Mutating a minibinder against Alicyclobacillus peptidase M24

The binder covered a patch of neighboring helices on peptidase M24 from Alicyclobacillus, a surface rich in alanine and leucine with charged residues nearby. All structures and binding effects described here were computed, and none was measured.

Target sequence: MQQELASEGLDAVIVTSPANLFYFAGVWLEVGERATALVIRHNADPLWIVHAMFATEAAQSQVQKSLWKDGEQPFDRIAEAIGSGSRFAVDGDWEARHVLSLIAAVRKLSSSAGESPLPVAADSIVSQLRARKDQVELDKLQRASDRADEVVGKLKGAIQTGSTELELAKRLAQLWEDSGSEGMSFPPIVAIGANGAAPHHEPDGTEISSQTATTVIVDTGGFYDRYVSDITRTFVVGEPTDEIREVYDLVLAANLAGIAAAKPGVSLSDVDAAARAVIEAGGYGEYFTHRTGHGVGVSIHEAPFVVAGNEMKLEVGMVMSIEPGIYLPGKFGVRIEDLIVIEEDGARPLNQAPKQLEEVTIRV

Starting minibinder: MKEEKRKKVFKKMKKIMKKYRDEGYKPNDIDFRVAFGLYFASGMSEERAEEIADALNIKEEDKEKFKKDLREIKDIIKS

Folding the sequences together gives this model.
Amino acid sequence: MQQELASEGLDAVIVTSPANLFYFAGVWLEVGERATALVIRHNADPLWIVHAMFATEAAQSQVQKSLWKDGEQPFDRIAEAIGSGSRFAVDGDWEARHVLSLIAAVRKLSSSAGESPLPVAADSIVSQLRARKDQVELDKLQRASDRADEVVGKLKGAIQTGSTELELAKRLAQLWEDSGSEGMSFPPIVAIGANGAAPHHEPDGTEISSQTATTVIVDTGGFYDRYVSDITRTFVVGEPTDEIREVYDLVLAANLAGIAAAKPGVSLSDVDAAARAVIEAGGYGEYFTHRTGHGVGVSIHEAPFVVAGNEMKLEVGMVMSIEPGIYLPGKFGVRIEDLIVIEEDGARPLNQAPKQLEEVTIRV
Amino acid sequence: MKEEKRKKVFKKMKKIMKKYRDEGYKPNDIDFRVAFGLYFASGMSEERAEEIADALNIKEEDKEKFKKDLREIKDIIKS
């Protein structure tokens, strides 16, 4: 952080979101309406201004704390920590009322009305740091992904004719709890047949048919030590039809092409293009309606984004999803998702759960 | 890409996959589709075509034929 401050001409960065507090201070804390701020300074140690009611939680961090109580002025303390006349950035997720209160406190401290610099957003600086994982972070992401593989593998054993989306979603929640995860990293998607044509479908009472081959999209994730997993597998109950086989094979080939394209120096746009070109050449391009992937770390969705027009270059230690899909309205959908890490020689999948059509076909 | 070009590219890709499988090459349809995706993303260079031929284990005697087949796809796209 301090080197990024110097390169940007900033004296301080203020981080406030639970994800950013965890990243920099090692404590996940949600404070409600009260102000909390970690002030990161290039000329002094970081200081965490936090309400005294959270003292026990904050004590888990090695960062120096300044505890405040109701009736005190936390923004005066934040302004003092920044210093008079300082240029500073603020967490873009911080409530506007708090940013405005800090600006007022900074102006009061400077003695010169209207001459204090306005803050800039910290989001680009923070995202660049979080995008490049160190080995400790990569180990946690791998362990989170190993749990995801186990959960999906065990869920496969529960998929049968007559299973409902809601029953399978409930089973996923149970499997995540049994794994030791800190819950699910996002609400799961279980989408049977035609429901799979809606990428954001919420699980309902739809049953797996005994009459026809049926696709089942399962999109789920959990945690290891606050680091996120994200996996999608599409199962087929019954003998795949020719259409299901063709679409599945295209999505699998697109997933593999995206992974194979990903190496240091390749743009995120080119990775998206590799996956997308497979689906377009198969004649299904209009049914691949979203980006190929997104960064994963402490947050389920973070930089870098695998999307057309993103000219950012891949670097070693970046982690992202590769999740092409084809969605046929009124019929079915297929999505296949793996997390990958960028290494010197290319990308390594974090997930090992089976994804060959024969391996995900459940014969009745 | 316009629907007419897309259909021509799709038809040519299927012909290539069938041609080389009929000649006894082991890579399956998924392997070819991955190779085509990488070819398209690279801008369809001759260097990439050579790398793809190697990755698919195309025999030296068939490499110029295979690269010609890829150039026909490139010509459709660039037309």
């Amino acid at each position: 952080m301090q080197q990024e401050l110097a390169s940007e001409g900033l004296d301080a960065v203020i981080v406030t979101s639970p994800a950013n507090l965890f990243y920099f201070a090692g404590v996940w804390l949600e404070v409600g309406e009260r102000a909390t701020a970690l002030v990161i300074r290039h000329n002094a140690d970081p200081l965490w201004i936090v309400h005294a009611m959270f003292a026990t939680e904050a004590a888990q961090s090695q960062v120096q704390k300044s505890l405040w109580k109701d009736g005190e002025q936390p923004f005066d303390r934040i302004a003092e920590a920044i210093g008079s006349g300082s240029r500073f950035a603020v967490d873009g997720d911080w409530e506007a009322r708090h940013v405005l209160s800090l600006i007022a406190a900074v102006r009061k401290l400077s003695s010169s009305a209207g001459e204090s610099p306005l803050p800039v957003a910290a989001d680009s600086i923070v995202s660049q740091l979080r995008a490049r994982k160190d080995q400790v972070e990569l180990d946690k992401l791998q362990r989170a992904s190993d749990r995801a593989d186990e959960v999906v593998g065990k869920l496969k054993g529960a998929i049968q004719t007559g299973s409902t989306e809601l029953e399978l979603a409930k089973r996923l929640a149970q499997l995540w709890e049994d794994s030791g995860s800190e819950g699910m990293s996002f609400p799961p998607i279980v989408a049977i047949g035609a429901n799979g044509a809606a990428p954001h479908h919420e699980p309902d009472g739809t049953e797996i048919s005994s009459q026809t081959a049926t696709t089942v999209i399962v999109d789920t994730g959990g945690f290891y030590d606050r680091y996120v997993s994200d996996i999608t597998r599409t199962f087929v109950v019954g003998e795949p039809t020719d259409e299901i086989r063709e679409v599945y094979d295209l999505v699998l080939a697109a997933n593999l092409a995206g992974i194979a394209a990903a190496k240091p120096g390749v743009s995120l746009s080119d990775v998206d293009a590799a996956a997308r070109a497979v689906i377009e050449a198969g004649g299904y391009g209009e049914y691949f309606t979203h980006r190929t992937g997104h960064g994963v770390g402490v947050s389920i969705h973070e930089a870098p984004f695998v999307v057309a027009g993103n000219e950012m270059k891949l670097e070693v230690g970046m982690v992202m999803s590769i999740e092409p899909g084809i969605y046929l309205p009124g019929k079915f959908g297929v999505r296949i998702e793996d997390l990958i890490v960028i290494e010197e020689d290319g990308a390594r999948p974090l997930n090992q759960a089976p994804k060959q059509l024969e391996e995900v076909t459940i014969r009745v | 890409m316009k629907e007419e070009k897309r259909k021509k590219v799709f038809k040519k890709m299927k012909k290539i996959m069938k041609k080389y499988r009929d000649e006894g090459y082991k890579p399956n349809d998924i392997d070819f589709r991955v190779a085509f995706g990488l070819y398209f993303a690279s801008g369809m260079s001759e260097e990439r075509a050579e790398e793809i031929a190697d990755a698919l284990n195309i025999k030296e005697e068939d490499k110029e034929k295979f690269k010609k087949d890829l150039r026909e796809i490139k010509d459709i796209i660039k037309s």

The binder had 79 residues, so every residue numbered above that belongs to the target. At the start, its second helix supplied most of the contacts.

Round 1 made F10L in the first helix. Judged against the starting design, it conferred improved predicted binding. Leucine rested against target G282 just as phenylalanine had, so the smaller side chain may simply have fitted more easily. This variant became the working design.

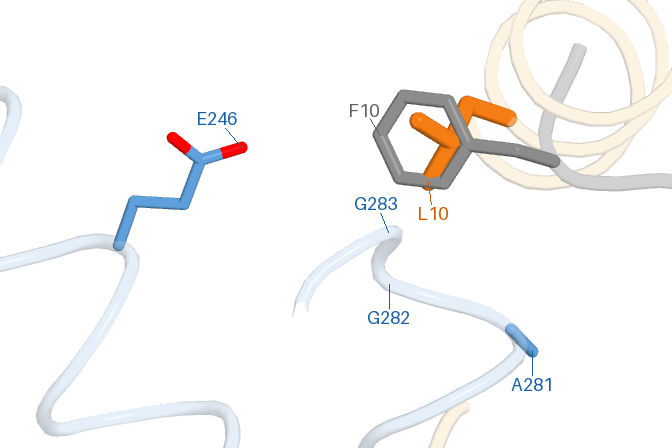
F10L near target E246, A281, G282 and G283, with the old side chain gray, the new one orange and target residues blue. Throughout, dashed lines are the polar contacts of just the one model drawn; some don't hold up in repeat predictions, and the text doesn't count them.

Round 2 tried L10W, and the modelled interaction lost a great deal of strength. Where leucine had met G282, the tryptophan variant could not be placed reliably on the target, which again suggested limited room. Leucine stayed.

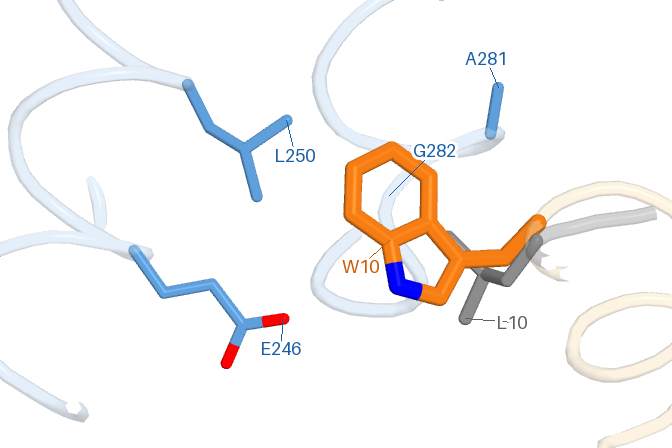
L10W with target E246, L250, A281 and G282.

With M13Q in round 3, recognition of the target was expected to improve greatly. Methionine had leaned on A281, whereas glutamine hydrogen-bonded to its backbone. The binder shifted: M1 reached G283 and made a backbone hydrogen bond to E286, and R6 met Y284, while the second helix gave up contacts with L256, A261 and A274. A directional bond plausibly anchored this placement, and M13Q was kept.

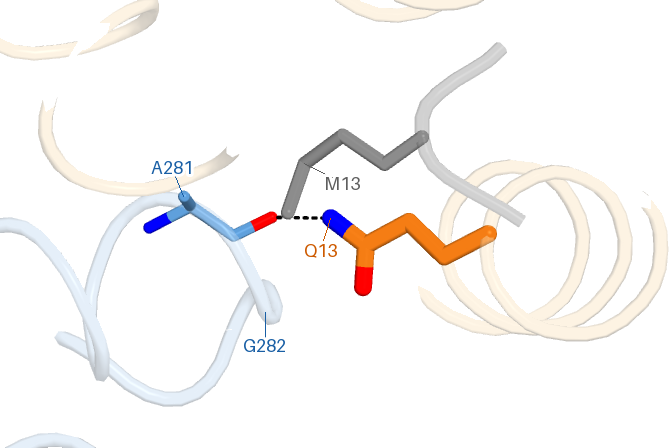
M13Q with target A281 and G282.

Round 4 combined M1N, V9E and G37V, which conferred much poorer predicted binding than the working design. No dependable pose emerged. Binder V9 had grazed A281, and G37 had lain just off A277, V278 and A281. Added charge, crowding or loss of the M1 contacts could each have mattered, and none of the mutations was kept.

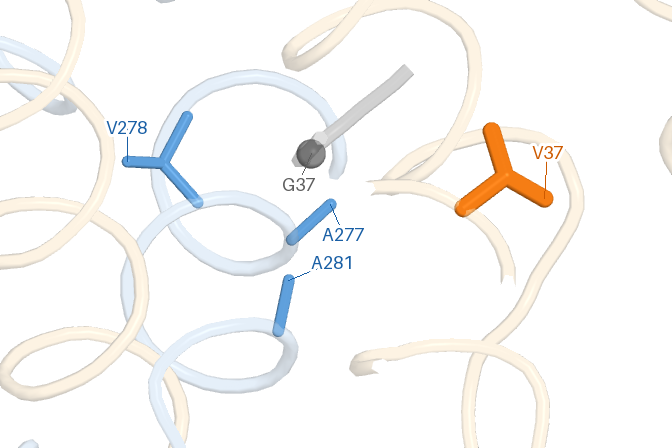
G37V laid onto the earlier design's pose, with target A277, V278 and A281.

The Q13L variant of round 5 made a far weaker computed interaction. Leucine, whose side chain cannot hydrogen-bond, found no lasting partner. The binder moved, losing the M1 and R6 contacts as V34 and L38 settled on L256, A260 and A261. Glutamine was retained.

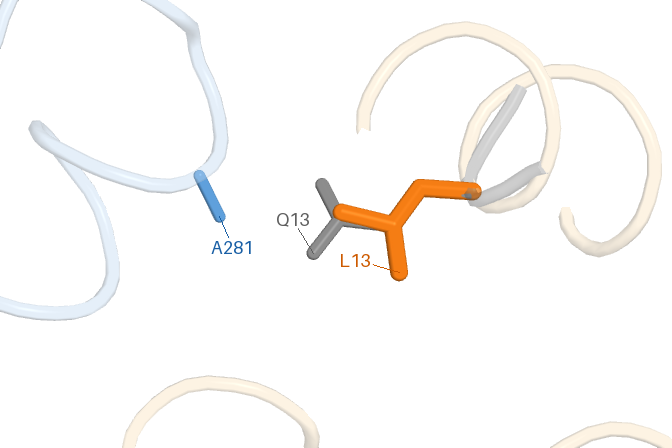
Q13L near target A281, with the old binder laid onto the new pose.

When round 6 introduced M1Q, I30N and A41F, predicted recognition deteriorated sharply. Q1 let go of G283 and E286. In the second helix, I30 had touched L252 and A253, while N30 sat against A253 and L256, probably a poor environment for an amide. F41 gained packing against A273 and A277, K2 paired with E286, and R33 moved its salt bridge from E246 to D249. The effects could not be separated, and the set was dropped.

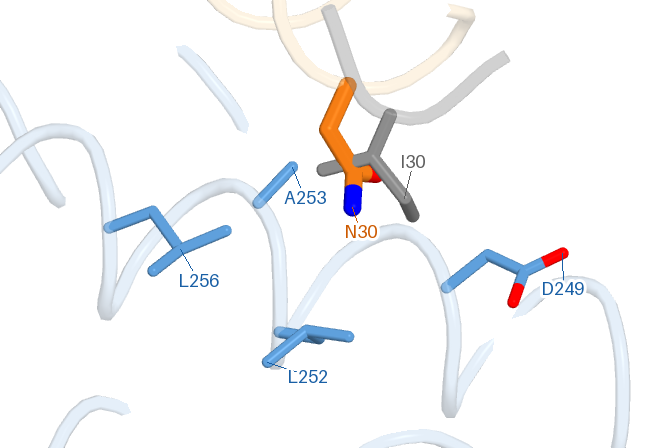
I30N with target D249, L252, A253 and L256.

Round 7 brought M1F, R6K and K14R, which together conferred better predicted binding. F1 still touched G283, though without the bond to E286. K6 kept G283 and Y284, R14 kept the salt bridge to E246, and L10 lost contact with Y284. These contacts did not explain the gain, but all three mutations entered the working design.

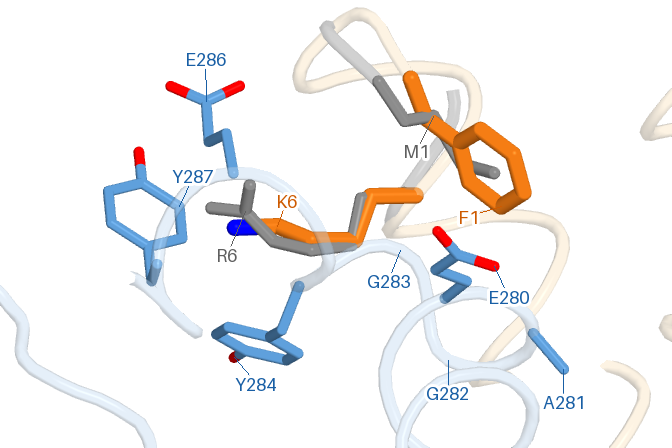
R6K and M1F with target residues including G283, Y284 and E286.

Round 8 made F40M in the second helix, and the modelled interaction weakened greatly. The ring had lain against E280 and A281, whereas methionine only brushed A277 and A281. The binder shifted toward L256, A260 and A261, releasing F1 and K6. A broad, rigid side chain seemed to support the working pose, so F40 stayed.

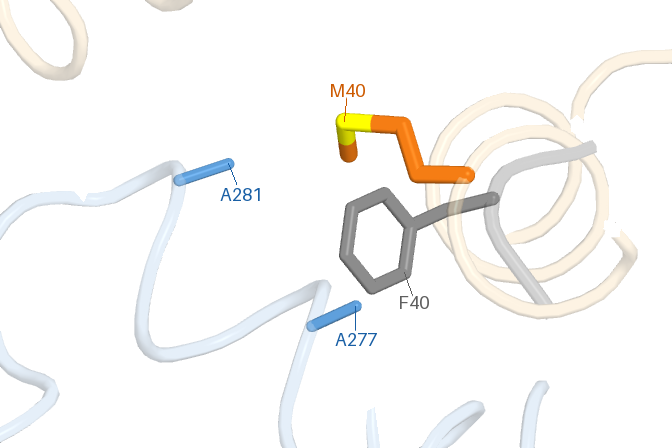
F40M near target A277 and A281, with the old binder laid onto the new pose.

With R14S in round 9, recognition was expected to fall steeply. Serine, short and uncharged, could not replace the salt bridge to E246, and binder R33 lost its own bridge to that glutamate. The two arginines may have worked as a unit. The mutation was discarded.

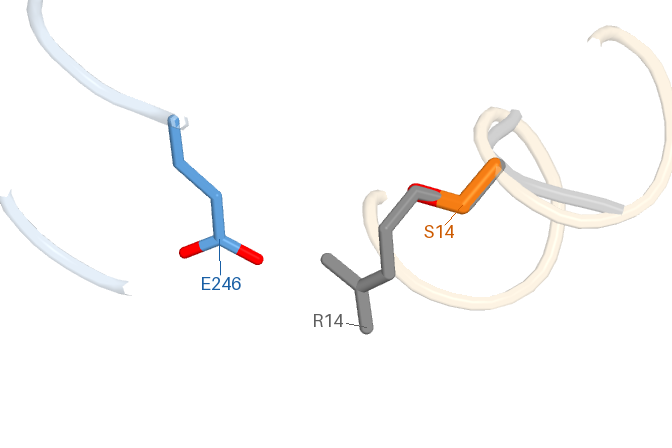
R14S with target E246.

Round 10 tested the reversion R14K, which conferred greatly diminished predicted binding. Lysine still formed the E246 salt bridge, so the contacts left the loss unexplained, although arginine's broader hydrogen-bonding group might suit the site better. This isolated a benefit of R14 in the working design, where it remained.

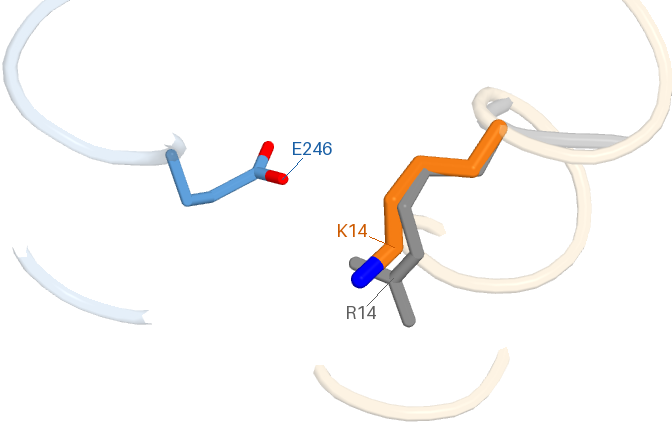
R14K with target E246.

The round 11 variant carried K6R, L10F and F40Y, and its computed interaction was far weaker. R6 and Y40 kept their predecessors' partners. F10 touched E246 but no longer G282, and the R14 salt bridge disappeared. The larger ring at position 10 may have disturbed that pairing, though the mutations were not separated here. None was carried forward.

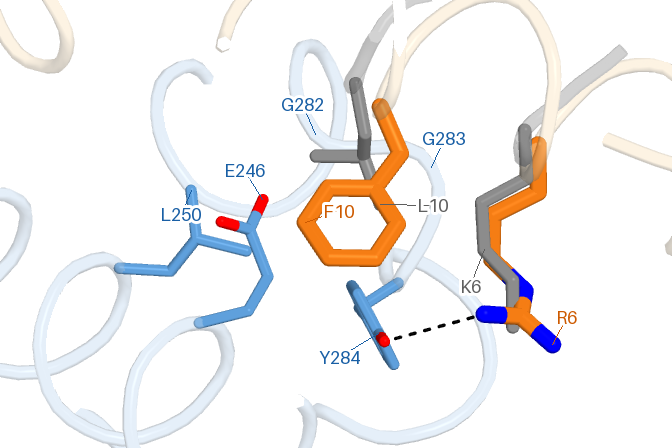
K6R and L10F with target E246, L250, G282, G283 and Y284.

When round 12 restored methionine through Q13M, predicted recognition worsened greatly. Simple packing replaced the hydrogen bond to A281, F1 and K6 disengaged, and the second helix regained starting contacts with L256, A261 and A273. This mirrored round 3, and Q13 stayed.

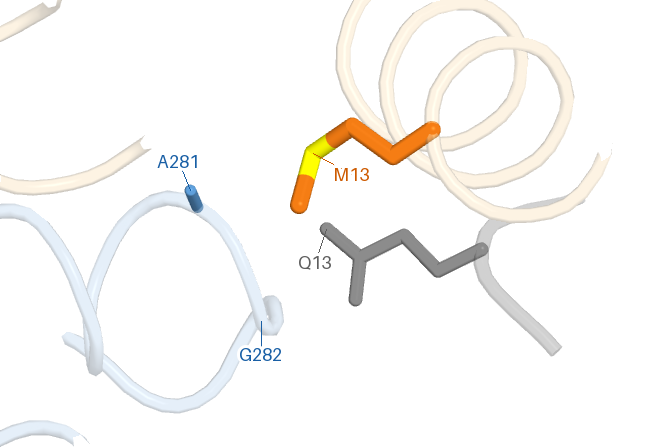
Q13M with target A281 and G282.

Round 13 tried R14F, which conferred much weaker modelled binding than the working design. Phenylalanine offered E246 no charge and held no stable contact, and the binder shifted much as in round 12. Size alone apparently could not stand in for arginine, which was retained.

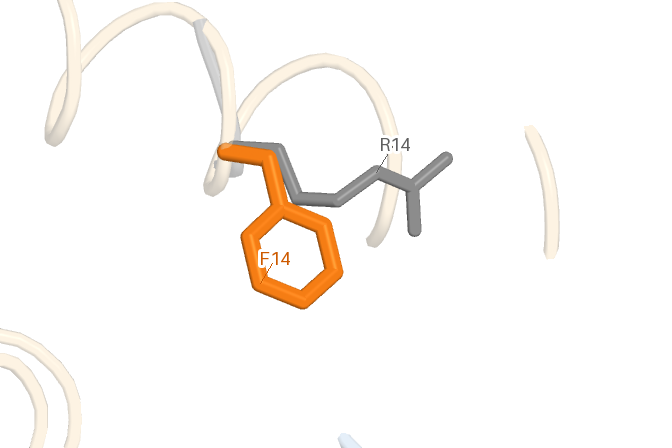
R14F, with the old binder laid onto the new pose and no target residue near enough to draw.

Round 14 combined K6M, L10F and R14E, and the predicted interaction lost much of its strength. The complex was too uncertain to assign contacts. Repulsion between binder E14 and target E246 was a plausible cause, but the other mutations could have contributed. The set was rejected.

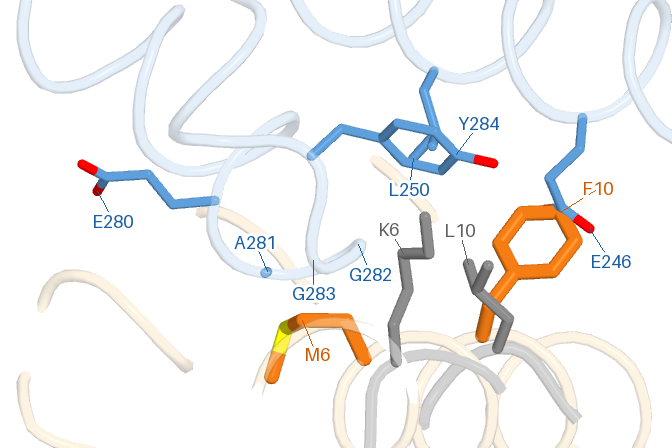
L10F and K6M laid onto the earlier design's pose, with target residues including E246, G282, G283 and Y284.

With V9K in round 15, recognition was expected to deteriorate severely. Valine had only skimmed A281, yet the variant had no trustworthy placement, a result that so light a contact did not explain. Together with the round 4 variant containing V9E, it hinted that charge was poorly tolerated here. Valine stayed.

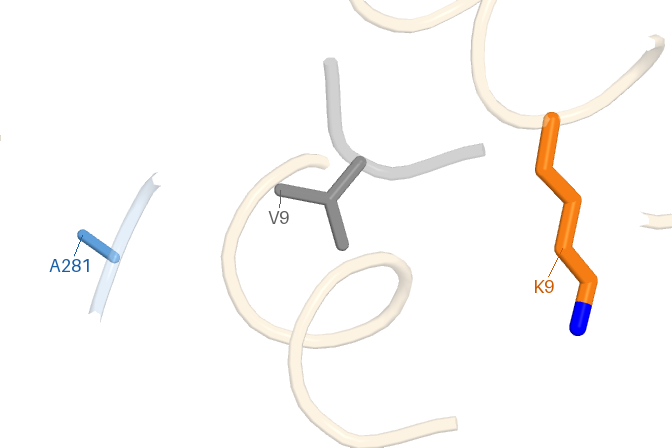
V9K laid onto the earlier design's pose, with target A281.

The Q13F variant of round 16 made a much weaker modelled interaction. Phenylalanine lost the A281 hydrogen bond and found no consistent contact. In the shifted pose, binder F36 met A281, while contacts of F1 with G283, K6 with Y284 and L10 with E246 were lost. As with leucine and methionine, a nonpolar group seemed unable to hold the placement, and glutamine was kept.

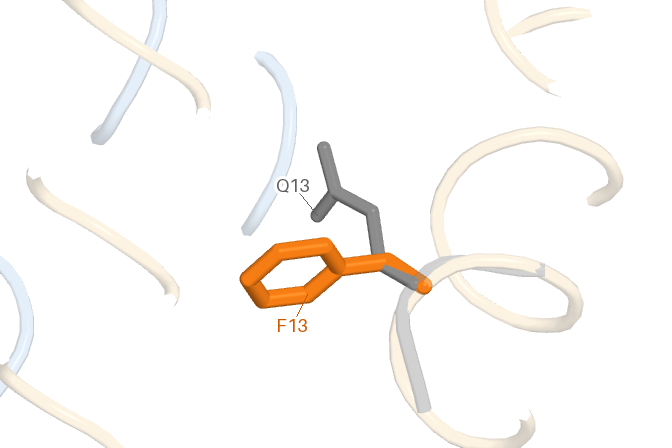
Q13F, with the old binder laid onto the new pose and no target residue near enough to draw.

The best design was the one from round 7, carrying M1F, R6K, F10L, M13Q and K14R. It was predicted to bind far better than the start, with a confidently modelled interface.

Final sequence: FKEEKKKKVLKKQRKIMKKYRDEGYKPNDIDFRVAFGLYFASGMSEERAEEIADALNIKEEDKEKFKKDLREIKDIIKS

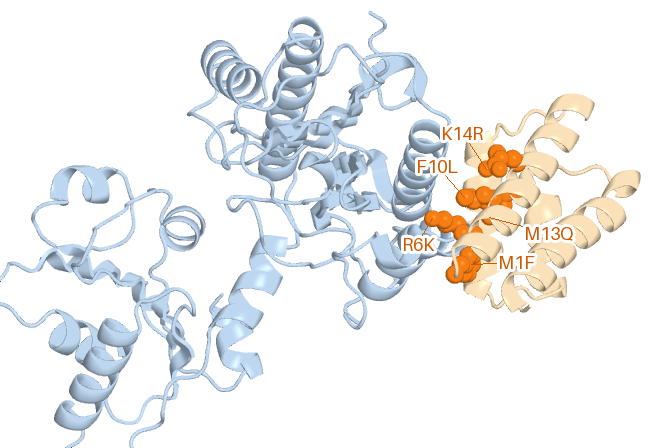
The final complex, with the target pale blue, the binder pale orange and side chains changed from the start as orange spheres.

The predictions favored a binder with polar anchors beside a nonpolar patch. The clearest preferences were glutamine at 13 for the backbone of target A281, arginine at 14 for E246, leucine at 10 beside E246 and G282, and phenylalanine at 40 against E280 and A281. Binder R33 also paired with E246, I30 and V34 covered the surface around A253, and F1 and K6 lay along G283, with K6 reaching Y284, although none of these was tested alone. The predictions argued against aromatic bulk at 10, nonpolar replacements at 13, methionine at 40, charge at 9 and even lysine at 14. They favored keeping the first helix engaged from A281 to Y284 over extending the second helix's contacts toward A260 and A261.